# Reading a minibinder interface with an NYN domain-containing protein

A tyrosine on a β-strand is the landmark of this site on the target, an NYN domain-containing protein. In the starting model, the fourth strand of a 94-residue minibinder pairs with the target backbone on either side of that tyrosine, while the binder's second helix lies against a neighbouring, largely hydrophobic surface. All structures and changes in binding described here are computed, not measured.

Target sequence: MATVAQSIKLAVLIDADNTSPNIVCFILAEIAKFGTASVKRAYGDWTSPGLNRWKTPLLENSIQPMQQFIYTTGKNLTDSAMIIDAMDLLYSKNFNGFYIISSDSDFT

Starting binder: SILNLKEGDEVDLEGYPAAIIEVYPGMSAEELKAMFKKVVREKKKLGKKDFPTFIKMEANEKNFKLFEEFEEAVKKDEELKDDEPKIIYILEIN

Each candidate is built on the working design, meaning the best so far, and compared with it. Substitutions always refer to the binder.

## Candidate 1: F51D, L91E, E92S

With F51D, L91E and E92S, predicted binding is weaker, and the starting design is kept. Binder Leu91, on strand 4, normally rests against target Ile31 and Tyr99 and makes backbone hydrogen bonds to Ile100 and Ser102. The binder's loop residue Phe51 and strand residue Glu92 only graze the target. The candidate has no reliable docked structure. Putting a charge in the leucine's hydrophobic seat is the likeliest cause, though the three effects cannot be separated.

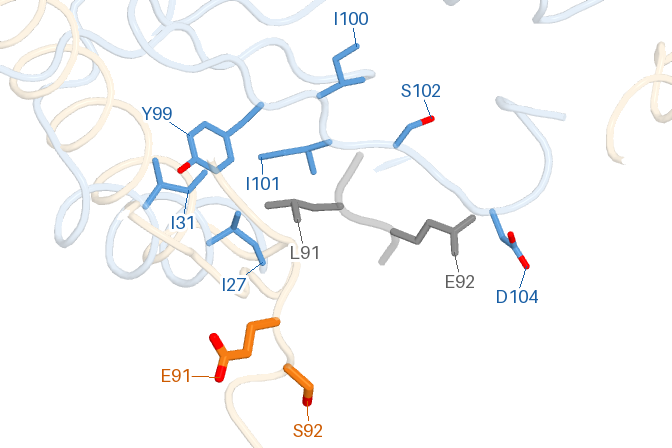
L91E and E92S laid onto the earlier pose, with old side chains in gray, new ones in orange and target residues, including Ile31, Tyr99 and Ser102, in blue. Here and below, any dashes link polar atoms that lie close in one sampled model; the text goes by what most predictions agree on, which may be fewer bonds.

## Candidate 2: Y89F

Y89F scores below the working design and is dropped. Binder Tyr89 pairs its backbone with target Phe98 and Ile100 and leans on Tyr99. Phenylalanine keeps the ring and removes only the hydroxyl, yet the binder can no longer be placed with confidence. The original contacts do not explain why the hydroxyl should matter.

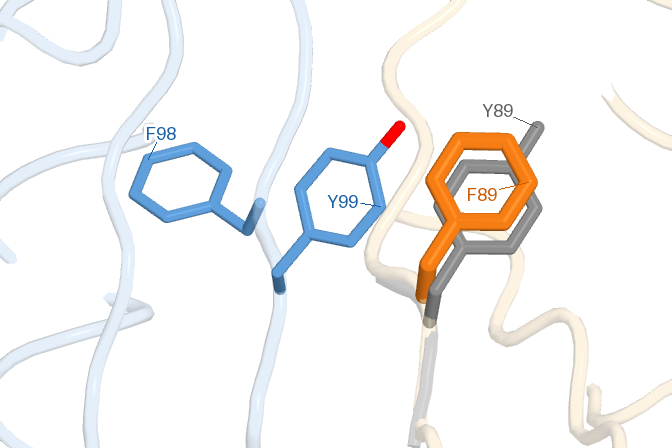
Y89F beside target Phe98 and Tyr99.

## Candidate 3: F67I

F67I increases predicted affinity greatly and enters the working design. On binder helix 2, Phe67 touches target Phe34 and Tyr99. Ile67 keeps only the Phe34 contact, and the binder shifts on the target. The smaller, still hydrophobic side chain may let the helix and strand settle more comfortably, which would outweigh the lost contact.

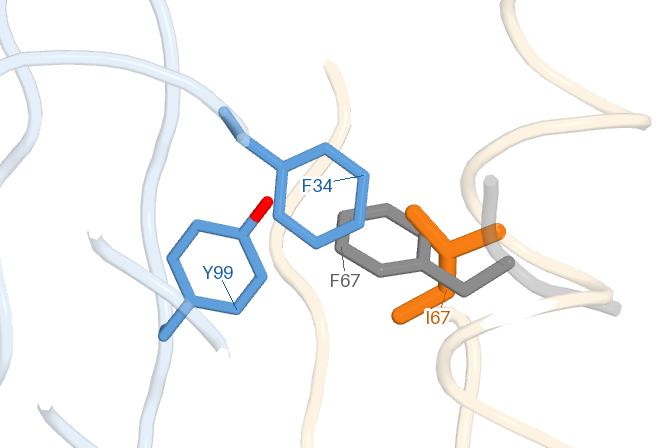
F67I with target Phe34 and Tyr99.

## Candidate 4: I67V, L91E

Combining I67V with L91E is predicted to be strongly deleterious, so neither is kept. No dependable binding geometry emerges. Valine shortens the side chain facing target Phe34, while glutamate replaces the leucine lying against target Ile31 and Tyr99. The charge is the more drastic change, but this pair cannot tell us whether valine alone is tolerated.

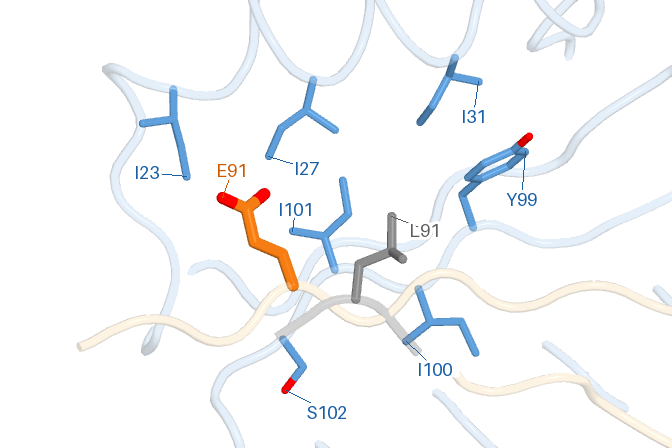
L91E among target Ile27, Ile31, Tyr99 and Ile101.

## Candidate 5: P52G, Y89D, N94F

The set P52G, Y89D and N94F scores far below the working design and is discarded. Binder Pro52 sits in a loop against target Met87 and Leu90, Tyr89 lies on target Tyr99, and the terminal Asn94 has no lasting partner. The candidate's placement is uncertain. Glycine could loosen the loop, and aspartate trades an aromatic ring for a charge with poor strand propensity, so either could be responsible.

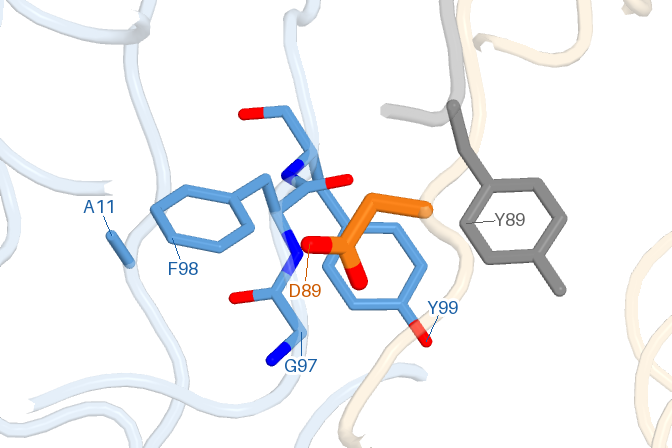
Y89D laid onto the earlier pose, near target Gly97, Phe98 and Tyr99.

## Candidate 6: L91E

L91E alone makes predicted binding much weaker, and leucine stays. The model finds no convincing complex, so this substitution is enough to produce the kind of loss seen in candidate 4. Glutamate could in principle make the same backbone bonds to target Ile100 and Ser102. The trouble is probably its carboxylate, which would have to shed water to sit against target Ile31 and Tyr99.

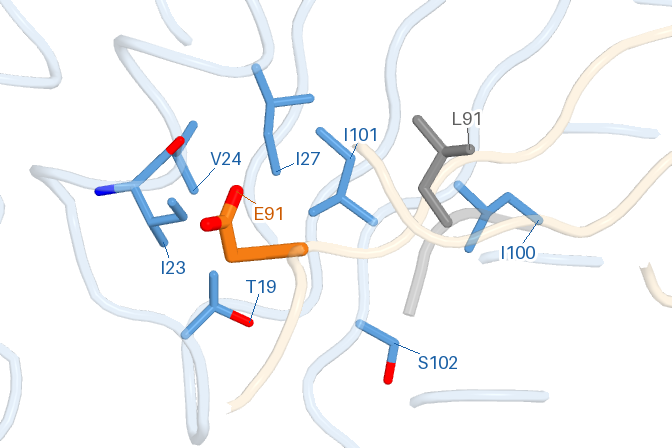
L91E laid onto the earlier pose, with target Ile23, Ile27, Ile101 and Ser102.

## Candidate 7: E14S, F64K, Y89F

Predicted affinity decreases sharply with E14S, F64K and Y89F, and none is carried forward. In the working design, loop residue Glu14 has no stable target contact, Phe64 on helix 2 lies against target Glu30, and Tyr89 meets target Tyr99. The new contacts are too uncertain to read. Y89F is already suspect from candidate 2, but losing the Phe64 ring could contribute too.

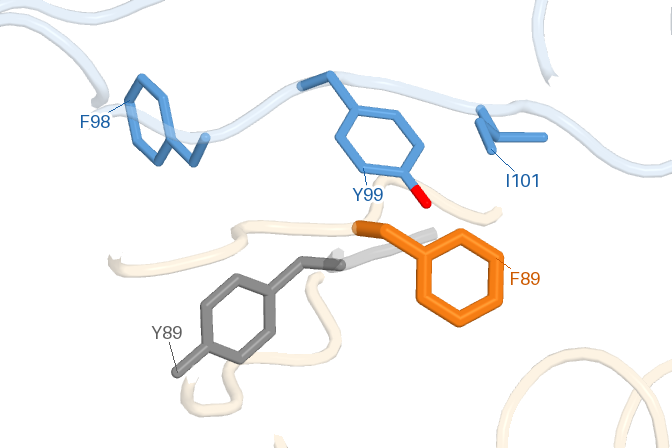
Y89F near target Phe98, Tyr99 and Ile101.

## Candidate 8: F64K

On its own, F64K scores far below the working design and is rejected. A lysine next to target Glu30 might suggest a salt bridge, but no well-defined complex results. The phenylalanine probably provides a broad surface against the nonpolar part of that glutamate, which a flexible lysine replaces poorly. A charged neighbour does not always call for the opposite charge.

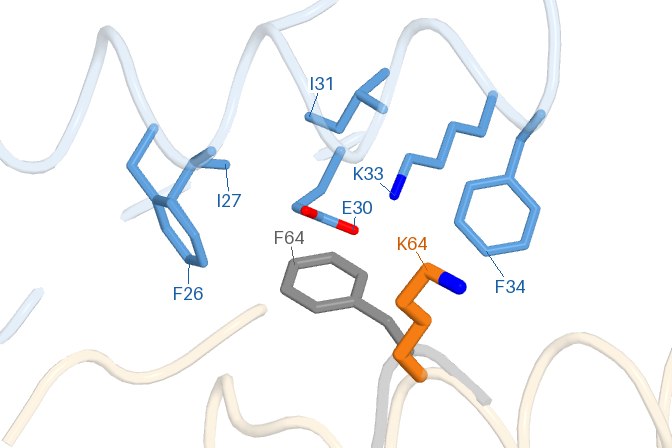
F64K with target Ile27, Glu30, Lys33 and Phe34.

## Candidate 9: F64Y, L91F, I93P

Together, F64Y, L91F and I93P are predicted to be highly deleterious, leaving the working design unchanged. Binder Ile93 nestles against target Ile23, Ile27 and Ile101 and shares a backbone hydrogen bond with Ser102. Proline lacks an amide hydrogen and fits poorly in strands, so it may explain why the candidate has no trustworthy pose. The larger side chains at 64 and 91 could also interfere.

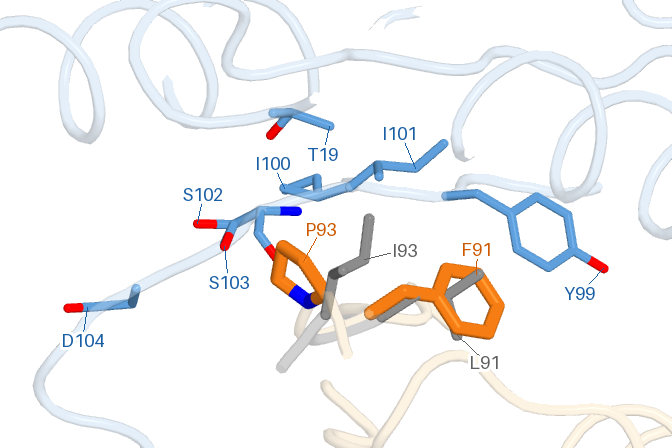
I93P and L91F laid onto the earlier pose, beside target Thr19, Tyr99, Ile101 and Ser102.

## Candidate 10: I93H

I93H weakens predicted binding and is not adopted. The binder moves, and His93 now touches target Asn96 and bonds to its backbone, in place of the isoleucine's contacts with target Ile23, Ile27, Ile101 and Ser102. A polar imidazole seems a poor match for that aliphatic cluster, which may help hold the strand in register.

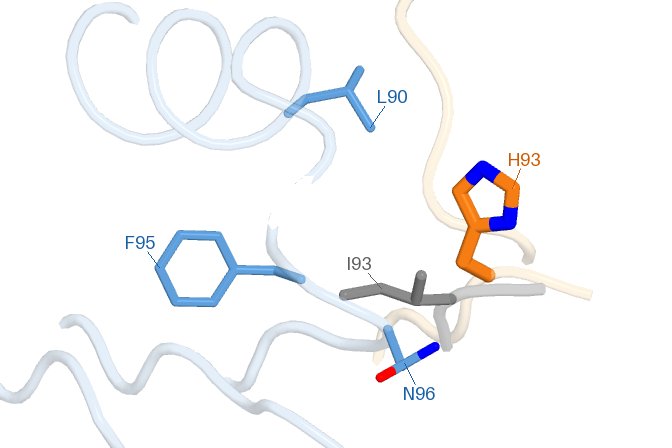
I93H with the old binder laid onto the new pose, near target Leu90, Phe95 and Asn96.

## Candidate 11: R41K, M57L, E92I

With R41K, M57L and E92I, predicted binding is much stronger, and all three join the working design. Binder positions 41, on helix 1, and 57, on strand 3, have no persistent target contact before or after. Position 92 exchanges a contact with target Phe107 for packing against Asp104 and Ser105. Elsewhere, binder Lys56 gains a hydrogen bond to the backbone of target Ser105, binder Ile90 meets target Phe107, and binder Leu91 reaches target Ile101.

Isoleucine favors strands and removes a negative charge near an acidic target loop, which makes E92I a plausible driver. Internal adjustments from the other two substitutions cannot be excluded.

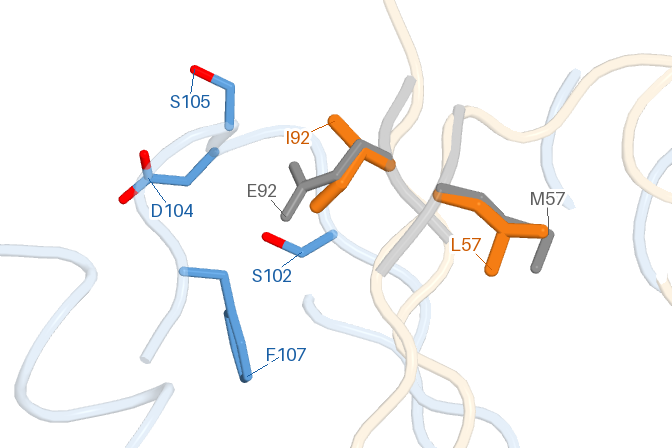
E92I and M57L with target Asp104, Ser105 and Phe107.

## Candidate 12: F64Y, L91F

The pair F64Y and L91F decreases predicted affinity substantially and is set aside. Binder Tyr64 still lies against target Glu30. Phe91 retains the leucine's partners and backbone bonds, and also touches target Ile27, so the contacts alone do not explain the loss. Crowding at 91 or an awkwardly placed hydroxyl at 64 are both possible.

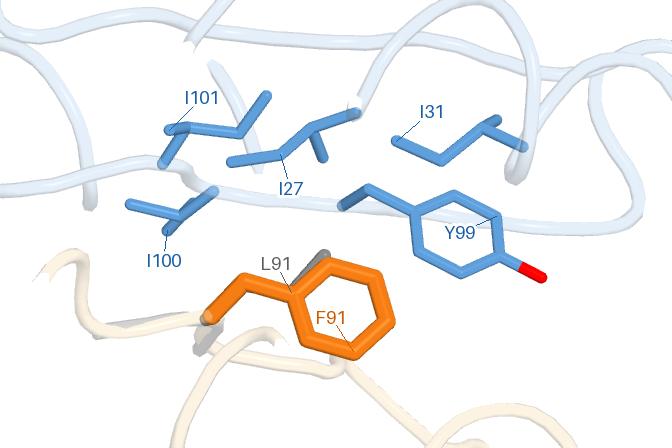
L91F among target Ile27, Ile31, Tyr99 and Ile101.

## Candidate 13: I88L

I88L is predicted to be deleterious, so isoleucine remains. On strand 4, Ile88 contacts target Leu90, Phe98 and Ile100. Leucine keeps Phe98 but gives up the others for Met87. Binder Glu14 gains a hydrogen bond to target Ser80 and binder Tyr16 meets target Met87, without making up the difference. A β-branched side chain may fit this strand position better.

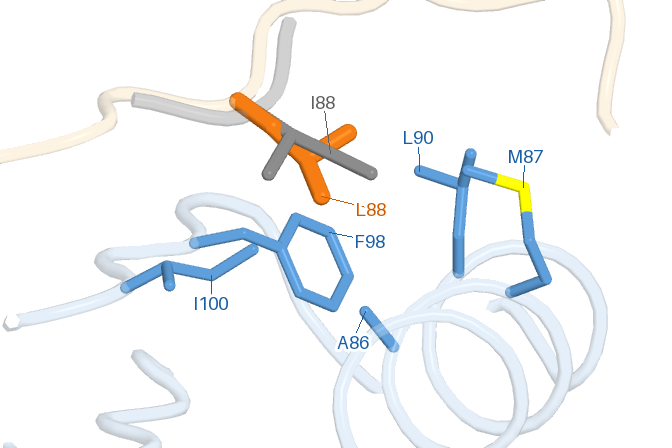
I88L with target Met87, Leu90, Phe98 and Ile100.

## Candidate 14: F54V, I88V, I92V

F54V, I88V and I92V together score about level with the working design, which is retained. On strand 3, position 54 loses its contact with target Ile83. Val88 holds target Phe98 and Ile100 but loses Leu90, and Val92 leaves target Asp104 and Ser105, merely brushing Ser102. New contacts from binder Glu14 to target Ser80 and Ile83 may compensate. Valine also preserves the β-branching at 88 and 92.

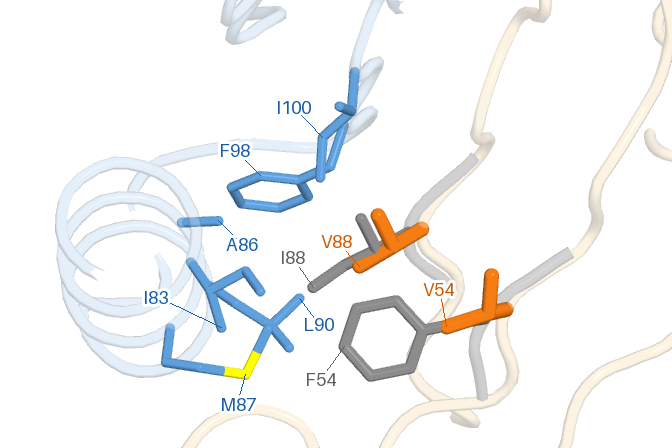
I88V and F54V near target Ile83, Leu90, Phe98 and Ile100.

## Candidate 15: I87R

I87R is predicted to be neutral and is not taken forward. Either side chain only skims target Phe98, although binder Ala59 loses its contact with target Ile27. Position 87 probably accepts a charge because it lies largely outside the interface, unlike position 91 on the same strand.

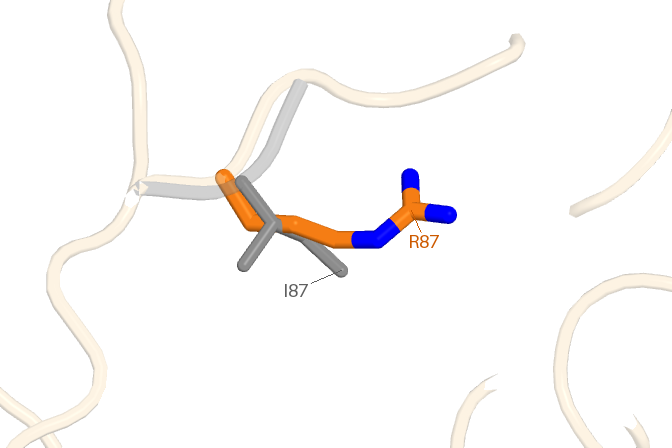
I87R, with no target residue close enough to draw.

## Candidate 16: E68D, L91A

Predicted binding is far weaker with E68D and L91A, and both are dropped. Binder Glu68, on helix 2, normally lies against target Phe34, while Leu91 fills the space by target Ile31, Tyr99 and Ile101. Both replacements are shorter, and the binder no longer docks reliably. A cavity left by alanine is a reasonable explanation, though aspartate's reduced reach may add to it.

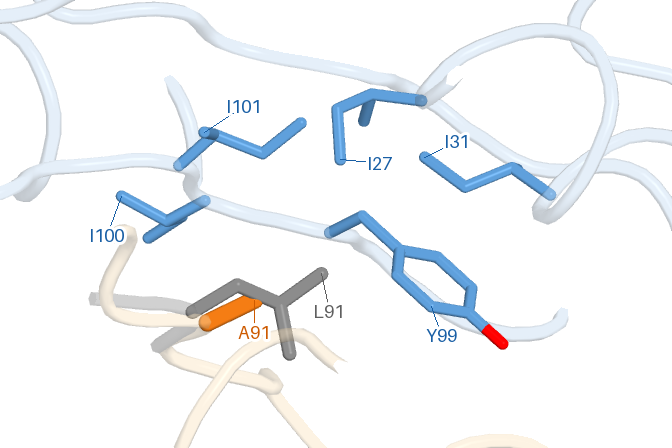
L91A with target Ile31, Tyr99 and Ile101.

## Candidate 17: I2L, E68I

The candidate carrying I2L and E68I scores far below the working design and goes no further. Position 2, on strand 1, loses a marginal contact with target Thr108. Ile68 still meets target Phe34, and binder Leu13 gains a contact with target Ile83. These small differences do not account for so large a loss, and neither substitution is tested alone.

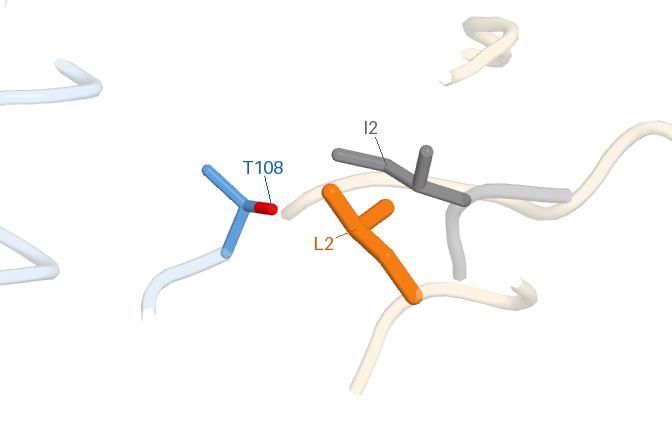
I2L near target Thr108.

## Candidate 18: P17D, G26S

P17D with G26S is predicted to be beneficial, and both enter the working design. The two positions lie in binder loops and make no sustained contact with the target before or after. Any effect is presumably indirect, perhaps through loop conformation or surface charge, and cannot be assigned to either one.

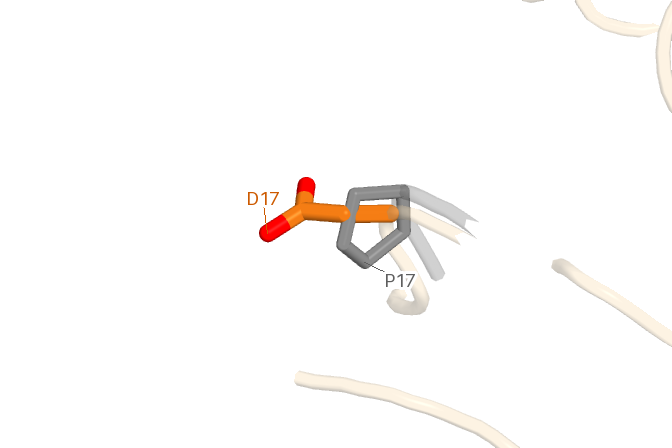
P17D, with no target residue near enough to show.

## What the predictions favor for this target

Candidate 18 is the best design overall. It carries P17D, G26S, R41K, M57L, F67I and E92I, has a confidently modelled interface, and scores far above the start.

Final binder: SILNLKEGDEVDLEGYDAAIIEVYPSMSAEELKAMFKKVVKEKKKLGKKDFPTFIKLEANEKNFKLIEEFEEAVKKDEELKDDEPKIIYILIIN

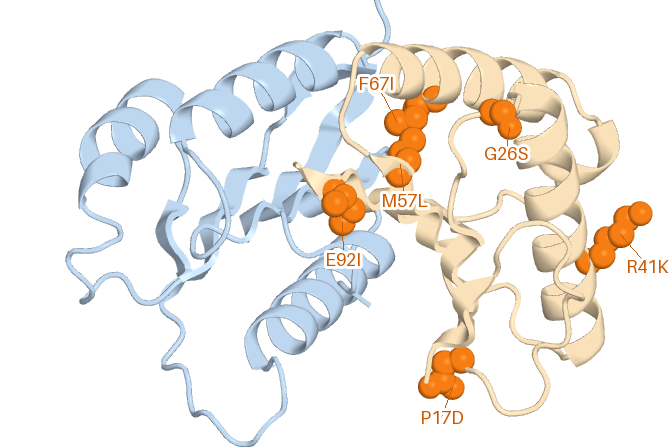
The whole final complex, with the target in pale blue, the binder in pale orange and side chains that differ from the start as orange spheres.

The predictions favor a binder strand whose positions 89, 91 and 93 pair with the backbone of target Phe98, Ile100 and Ser102. Along it, they prefer a β-branched hydrophobic residue at 88, tyrosine at 89, and aliphatic side chains like Leu91 and Ile93 against the target's isoleucine cluster. Binder Ile90 covers target Ile100 and Phe107. An uncharged, β-branched residue at 92 appears to suit the adjoining target loop, whose backbone accepts hydrogen bonds from binder Lys56.

On helix 2, the favored arrangement is Phe64 against target Glu30, with the compact Ile67 and the original Glu68 against target Phe34. On the other flank, binder Pro52 and Lys86 rest on target Leu90.

Single substitutions argue against glutamate at 91, lysine at 64, histidine at 93, leucine at 88 and phenylalanine at 67 or 89. Enlarging or shrinking Leu91, or putting proline in the pairing strand, also looks unfavorable, although that evidence comes only from combined substitutions.